Scientist: A phenylalanine in a glycine-rich loop marks this site on the energy transducer TonB from Nitratidesulfovibrio.

The target sequence is: AAQPGTQWGGPAGVPGVGAQGTGAPGGAGPFGYAVHDVDVRPAVRRRVAPEYPDPARRTGTQGRVVLRLLVDENGHARHVSVLEATPDGIFDQCALDAVTRWSFTPGRRDGKAVPTWVHLPLRFDLTNR

The starting nanobody is: QVQLQESGGGLVQAGGSLRLSCAASGSTSNILYMGWYRQAPGKEREFVAAIDSDGSTWYADSVKGRFTISRDNAKNTVYLQMNSLKPEDTAVYYCAVLVLERVGDPYWGQGTQVTVSS

A model of the two together, with the target as the first chain:
Amino acid sequence: AAQPGTQWGGPAGVPGVGAQGTGAPGGAGPFGYAVHDVDVRPAVRRRVAPEYPDPARRTGTQGRVVLRLLVDENGHARHVSVLEATPDGIFDQCALDAVTRWSFTPGRRDGKAVPTWVHLPLRFDLTNR
Amino acid sequence: QVQLQESGGGLVQAGGSLRLSCAASGSTSNILYMGWYRQAPGKEREFVAAIDSDGSTWYADSVKGRFTISRDNAKNTVYLQMNSLKPEDTAVYYCAVLVLERVGDPYWGQGTQVTVSS
Repeated sequence: AAQPGTQWGGPAGVPGVGAQGTGAPGGAGPFGYAVHDVDVRPAVRRRVAPEYPDPARRTGTQGRVVLRLLVDENGHARHVSVLEATPDGIFDQCALDAVTRWSFTPGRRDGKAVPTWVHLPLRFDLTNR
Repeated sequence: QVQLQESGGGLVQAGGSLRLSCAASGSTSNILYMGWYRQAPGKEREFVAAIDSDGSTWYADSVKGRFTISRDNAKNTVYLQMNSLKPEDTAVYYCAVLVLERVGDPYWGQGTQVTVSS
């Protein structure tokens, strides 16, 4: 089964495409803050394990998916998309299906819950279970 | 790169209307949100309205019912119809466009001045 526990922003964080965290406007709205611009980062509150694809399990195929998503001010995932997948097309859909059902604590800035963009890596490995 | 061109600002009496436009050009295939922020002198830039690729819209409480955002996807252009304008709406209005590769760091227009006289 896929392994939960992948950390947000690991030691160096998930690199953004383009310039991240500079000059982004504060305040309300759906655009969201870069994770570097919030005081408190979002965290996973409840996980649902992705369903390991049967063909991948049978062939011993393992992999990794990095999702990009907006954690809104209510802790729900929005605009969930695949940023990277290795191998491509194998774990993409199961990762999307699972993470859309997760719940999060929202990011916070100046004491207020704010929409926050995150990159969420997921590993798919076979642990003899 | 995305370039933004705003137009439609100007001077208007309270109660009047203006329509702002913002055309996006360049690498526009991955736009997630288009919208408007505004900044009055001595104040922080604040959110006004946004529209996403699905057509969902968001408005600041101070403009709900008076402003309408819309989008022409073929032209990559967003419009802000501003009705029942008040002196408090006086600000520089900035177009903002968020693309997939730059989440958290939108592209900004140069701004267009809206002045509402009493």

How do they meet?

Colleague: Numbering each chain sequentially, without an antibody scheme, that residue is TonB's Phe31. The nanobody surrounds it with Tyr33, Tyr37, Ala50, Ala96, Leu98 and Pro106, while its CDR3 loop also reaches TonB's Arg68 and Trp117. However plausible, all the structures and binding effects here are computed, not measured.

Scientist: Would mutating the nanobody's leucine 98 to valine, aspartate 105 to asparagine and proline 106 to methionine tighten or loosen its grip?

Colleague: Loosen it greatly, the prediction says. In the parent sequence, Leu98 lies against TonB's Phe31 and Trp117, Pro106 also meets Phe31, and Asp105 only grazes the target. The variant has no reliable placement. Disturbing the enclosure around Phe31 may be responsible, but no mutation can be singled out.

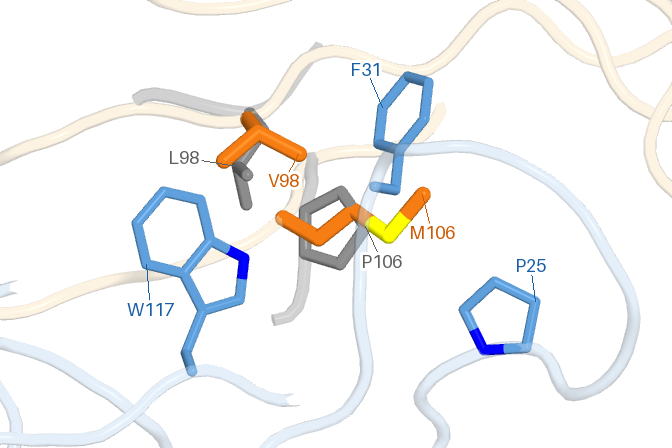
Proline 106 to methionine and leucine 98 to valine, overlaid on the parent pose near TonB's Phe31 and Trp117, with old side chains gray, new ones orange and target residues blue. In every panel, a dashed line is a polar contact in that particular model; the text counts only contacts that most of the models share.

Scientist: True or false: the glycine 104 to asparagine variant would outperform the parent sequence.

Colleague: False, it is predicted to bind far worse. Gly104 in CDR3 skims several target residues, including Ala34 and Trp117, whereas with asparagine no convincing complex emerges. A polar amide may be hard to accommodate against that largely nonpolar patch.

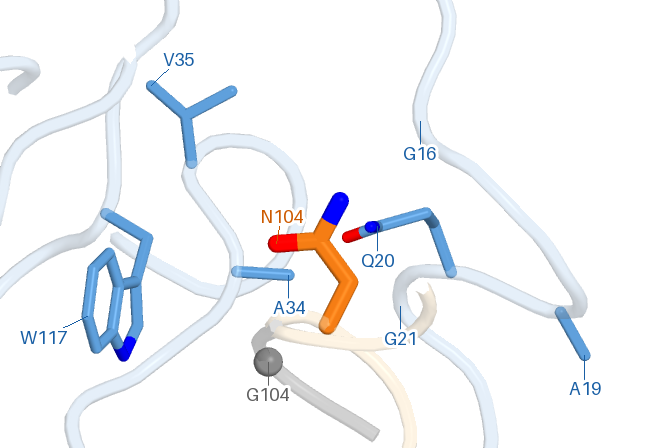
Glycine 104 to asparagine, overlaid on the parent pose near TonB's Ala34 and Trp117.

Scientist: Tell me if tyrosine 33 to arginine, leucine 100 to isoleucine and arginine 102 to isoleucine together compromise binding.

Colleague: Yes, predicted binding suffers severely. The nanobody's Tyr33 rests against TonB's Pro30, Phe31 and His79, hydrogen bonding to His79 and the Pro30 backbone. Leu100 meets TonB's Arg68, and Arg102 has no consistent partner. The variant cannot be placed with confidence. Replacing a well-packed ring with a charge seems costly, though the other mutations may contribute.

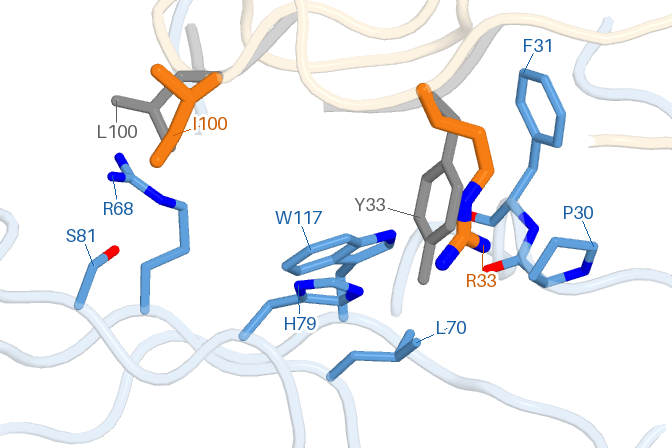
Tyrosine 33 to arginine and leucine 100 to isoleucine, overlaid on the parent pose near TonB's Pro30, Phe31, Arg68 and His79.

Scientist: Would leucine 32 to valine, leucine 98 to isoleucine and leucine 100 to glycine tighten or loosen the grip?

Colleague: Loosen it sharply in the model. Leu32 and Leu98 both touch TonB's Trp117, and Leu100 leans on its Arg68. With these side chains shortened or reshaped, no dependable pose remains, perhaps because too much nonpolar packing goes at once.

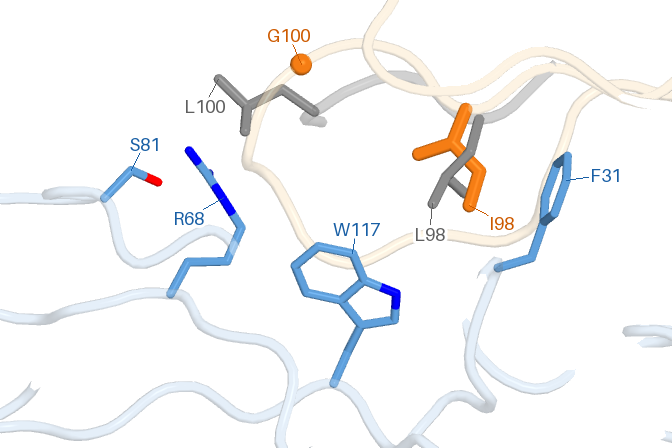
Leucine 98 to isoleucine and leucine 100 to glycine, overlaid on the parent pose near TonB's Phe31, Arg68 and Trp117.

Scientist: True or false: glycine 104 to proline would beat the parent sequence.

Colleague: True, by a wide predicted margin, and this variant becomes the parent sequence. Where glycine only skims the surface, proline sits against TonB's Gly23, Ala34 and Trp117. The nanobody's Leu32 also reaches TonB's His79, and Asp105 hydrogen bonds to the target's Thr22 backbone. Proline's ring probably supplies nonpolar surface while stiffening CDR3.

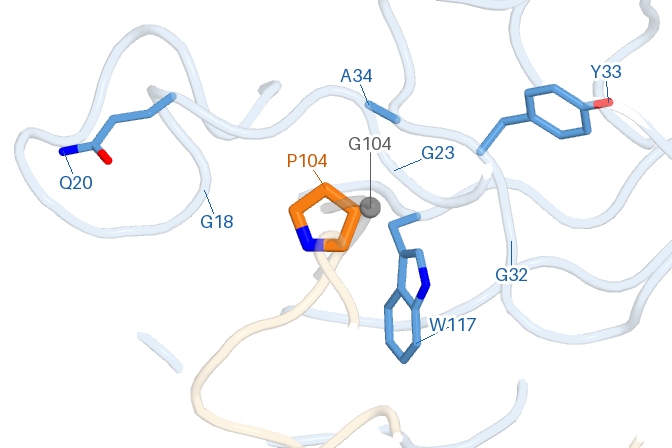
Glycine 104 to proline, with TonB's Gly23, Ala34 and Trp117.

Scientist: Tell me if tyrosine 33 to phenylalanine compromises binding.

Colleague: It doesn't; it strengthens predicted binding, so Phe33 is kept. Losing the hydroxyl removes a hydrogen bond to TonB's His79, but the ring still meets Pro30, Phe31 and His79 and adds Leu70. The nanobody's Asp52 now hydrogen bonds to that histidine, and Trp58 reaches TonB's Arg78, although Asp105 loses its bond to Thr22. A plain aromatic ring seems to suit this pocket.

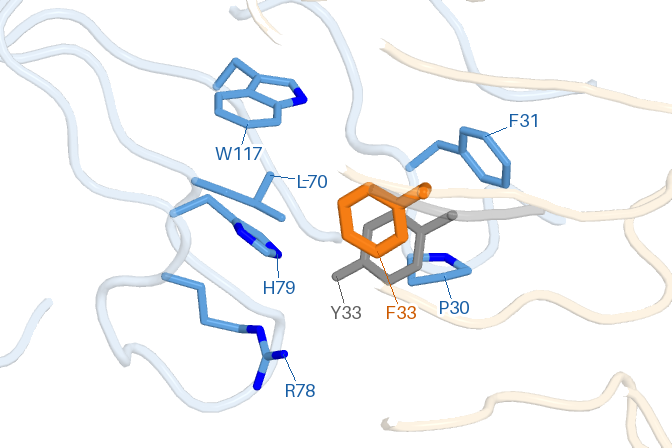
Tyrosine 33 to phenylalanine, with TonB's Pro30, Phe31, Leu70 and His79.

Scientist: Would aspartate 105 to serine tighten or loosen the hold?

Colleague: Loosen it, by prediction. Aspartate merely brushes TonB's Gly16 and Thr22, and serine finds no steady partner, so local contacts explain little. The nanobody shifts, gaining CDR3 contacts but losing Asp52's salt bridge to TonB's Arg78 and hydrogen bond to His79.

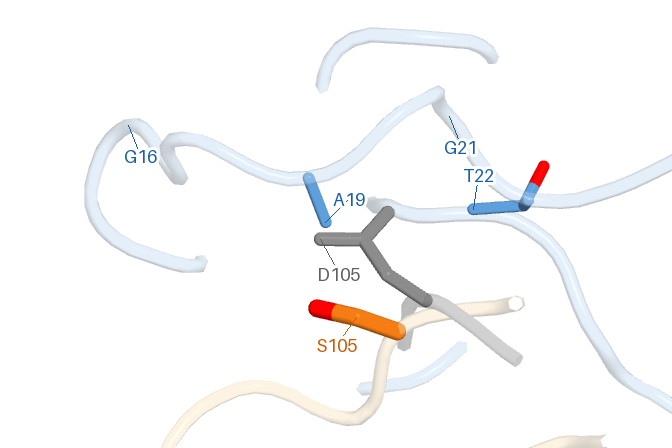
Aspartate 105 to serine, with TonB's Gly16 and Thr22.

Scientist: True or false: proline 104 to valine would outperform the parent sequence.

Colleague: False, it is expected to underperform. Valine keeps proline's contacts with TonB's Ala34 and Trp117 but loses the one this parent makes with Val17. A new hydrogen bond from the nanobody's Val103 backbone to Trp117 apparently cannot compensate. Proline's restraint on the loop may also matter.

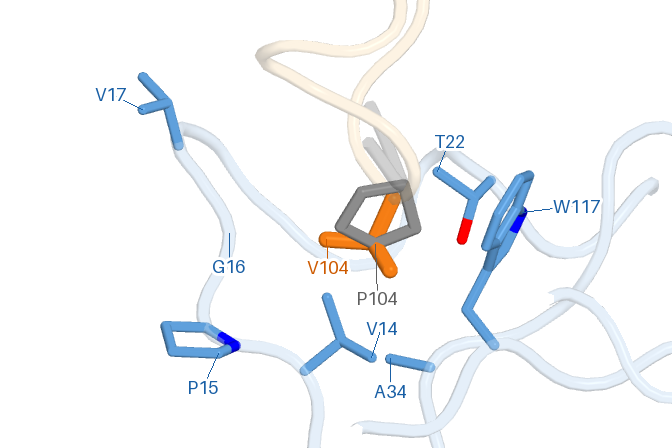
Proline 104 to valine, with TonB's Val17, Ala34 and Trp117.

Scientist: Tell me if proline 106 to isoleucine compromises binding.

Colleague: Yes, modelled binding is much weaker. Proline touches TonB's Thr22 and Phe31, while isoleucine retains only Phe31. The pose moves, separating Phe33 from the target's Leu70 and breaking Asp52's bonds to Arg78 and His79. This proline may help set the loop's shape.

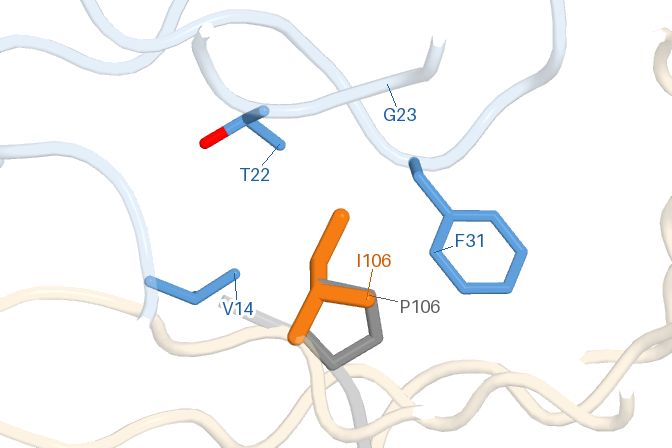
Proline 106 to isoleucine, with TonB's Thr22 and Phe31.

Scientist: Would aspartate 105 to glutamate tighten or loosen the grip?

Colleague: Loosen it greatly, according to the prediction. The charge is unchanged, but the longer side chain grazes TonB's Val14 instead of Gly16 and Thr22. The nanobody repositions, with Phe33 leaving the target's Leu70 and His79, and Tyr37 leaving Phe31. Those indirect losses probably matter most.

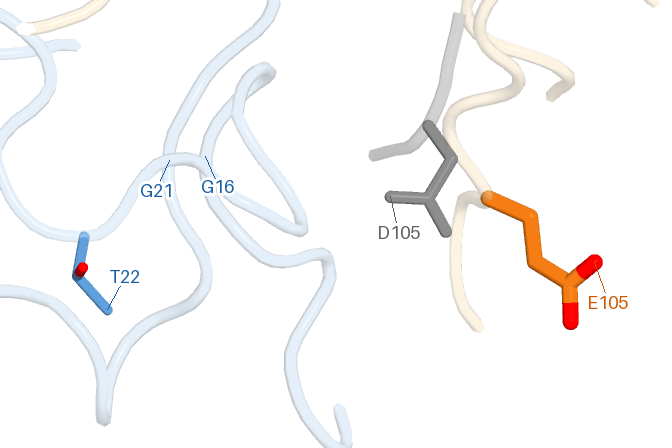
Aspartate 105 to glutamate, with TonB's Gly16, Gly21 and Thr22.

Scientist: True or false: returning proline 104 to glycine would improve on the parent sequence.

Colleague: False, computed binding is weaker. Packing against TonB's Val17, Ala34 and Trp117 gives way to glancing contacts, again suggesting that the ring fills useful space.

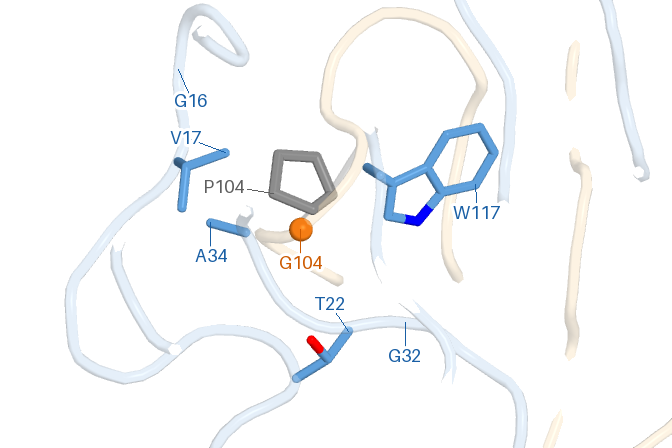
Proline 104 to glycine, with TonB's Val17, Ala34 and Trp117.

Scientist: Tell me if aspartate 52 to glutamate compromises binding.

Colleague: Yes, the predicted loss is large. Glutamate at this CDR2 position keeps the hydrogen bond to TonB's His79 but loses the salt bridge to Arg78. Phe33 also parts from the target's Leu70 and His79, and Trp58 from Arg78. Despite new CDR3 contacts, one extra methylene seems enough to upset this cluster.

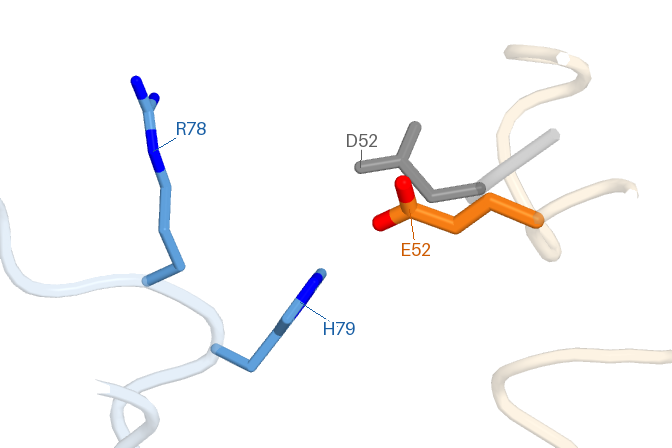
Aspartate 52 to glutamate, with TonB's Arg78 and His79.

Scientist: Would leucine 32 to isoleucine, leucine 100 to glutamate and aspartate 105 to serine tighten or loosen the hold?

Colleague: Tighten it in the model, and all three enter the parent sequence. Ile32 touches TonB's His79 as well as Trp117. Glu100 keeps leucine's backbone hydrogen bond to the target's Arg68 and adds a salt bridge. Ser105 now hydrogen bonds to TonB's Pro15 backbone. The charge pairing is attractive, but the credit cannot be divided. Since serine alone is unfavorable, its effect may depend on its companions.

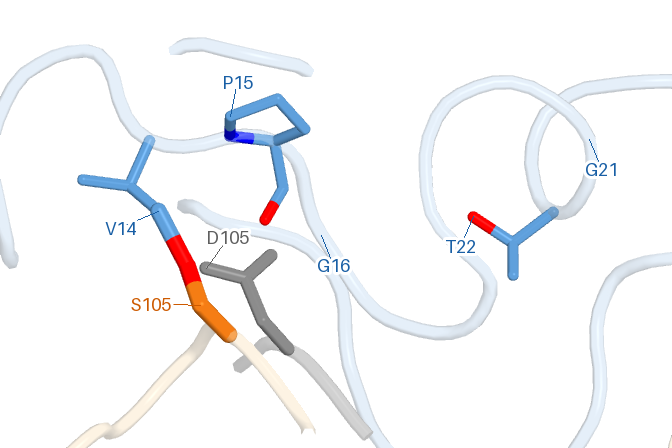
Aspartate 105 to serine, with TonB's Pro15, Gly16 and Thr22.

Scientist: True or false: glutamate 100 to tyrosine would outperform the parent sequence.

Colleague: False, it is predicted to underperform. Tyrosine lies against TonB's Pro11, Arg68 and Trp117 and hydrogen bonds to His119, but gives up the salt bridge. As the pose changes, Val103 loses the target's Arg68 and Trp117, and Pro104 loses Ala34. The gains apparently don't repay those losses.

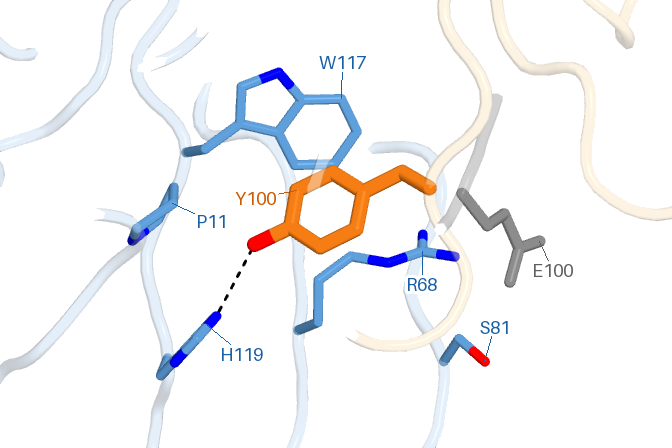
Glutamate 100 to tyrosine, with TonB's Pro11, Arg68, Trp117 and His119.

Scientist: Tell me if alanine 96 to isoleucine compromises binding.

Colleague: Yes, expected binding falls steeply. Both side chains touch TonB's Phe31, but with isoleucine, Val103 leaves the target's Arg68 and Trp117, and Glu100 loses its backbone bond to Arg68, though other hydrogen bonds form. Extra bulk beside Phe31 may displace CDR3.

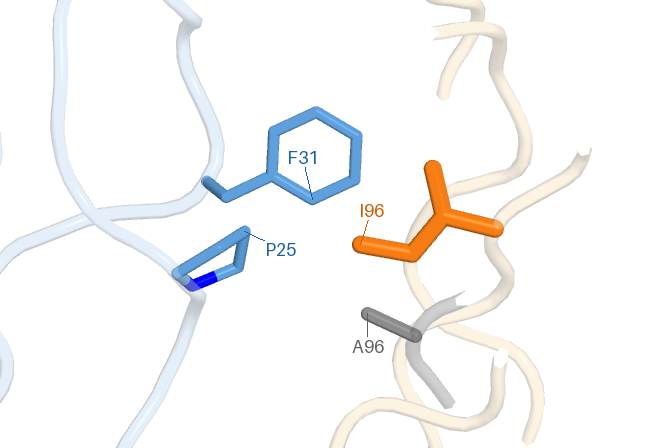
Alanine 96 to isoleucine, with TonB's Pro25 and Phe31.

Scientist: Would isoleucine 32 to tryptophan, alanine 96 to isoleucine and proline 104 to isoleucine tighten or loosen the grip?

Colleague: Loosen it drastically, the model suggests. In the parent sequence, Ile32 meets TonB's His79 and Trp117, Ala96 its Phe31, and Pro104 its Ala34 and Trp117. With all three enlarged, no trustworthy arrangement appears. Crowding is plausible, and Ile96 is already unfavorable alone.

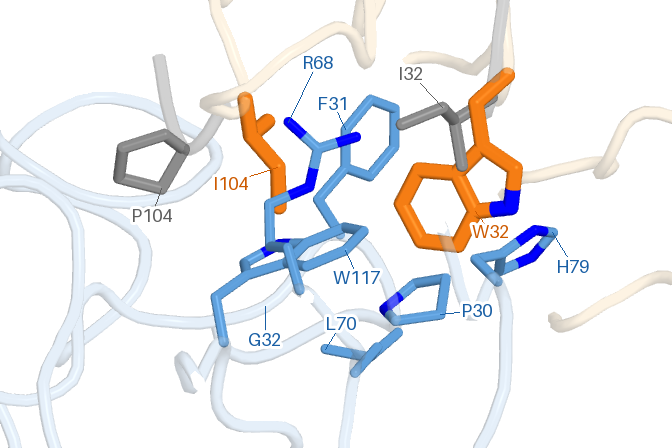
Proline 104 to isoleucine and isoleucine 32 to tryptophan, overlaid on the parent pose near TonB's Phe31, His79 and Trp117.

Scientist: Which design comes out best?

Colleague: The one carrying Ile32, Phe33, Glu100, Pro104 and Ser105. Its interface is modelled confidently, and it is predicted to bind far better than the start.

Its sequence is: QVQLQESGGGLVQAGGSLRLSCAASGSTSNIIFMGWYRQAPGKEREFVAAIDSDGSTWYADSVKGRFTISRDNAKNTVYLQMNSLKPEDTAVYYCAVLVEERVPSPYWGQGTQVTVSS

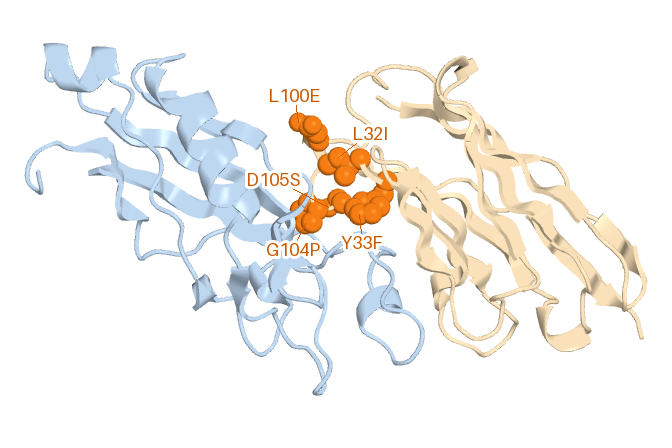
The whole final complex, with TonB pale blue, the nanobody pale orange and side chains that differ from the start as orange spheres.

Scientist: What does this target want from a binder?

Colleague: The predictions favor a largely nonpolar cradle for TonB's Pro30 and Phe31, with phenylalanine at 33, a small residue at 96 and proline at 106, alongside Tyr37, Phe47, Ala50, Trp58 and Leu98. The target's Trp117 is covered by aliphatic side chains at 32, 98 and 103 and, preferably, proline at 104. Acidic residues pair with its arginines: a short aspartate at 52 for Arg78 and, probably, glutamate at 100 for Arg68.

They disfavor bulk at 96, tyrosine at 100, replacing either CDR3 proline, and lengthening aspartate to glutamate at 52 or 105.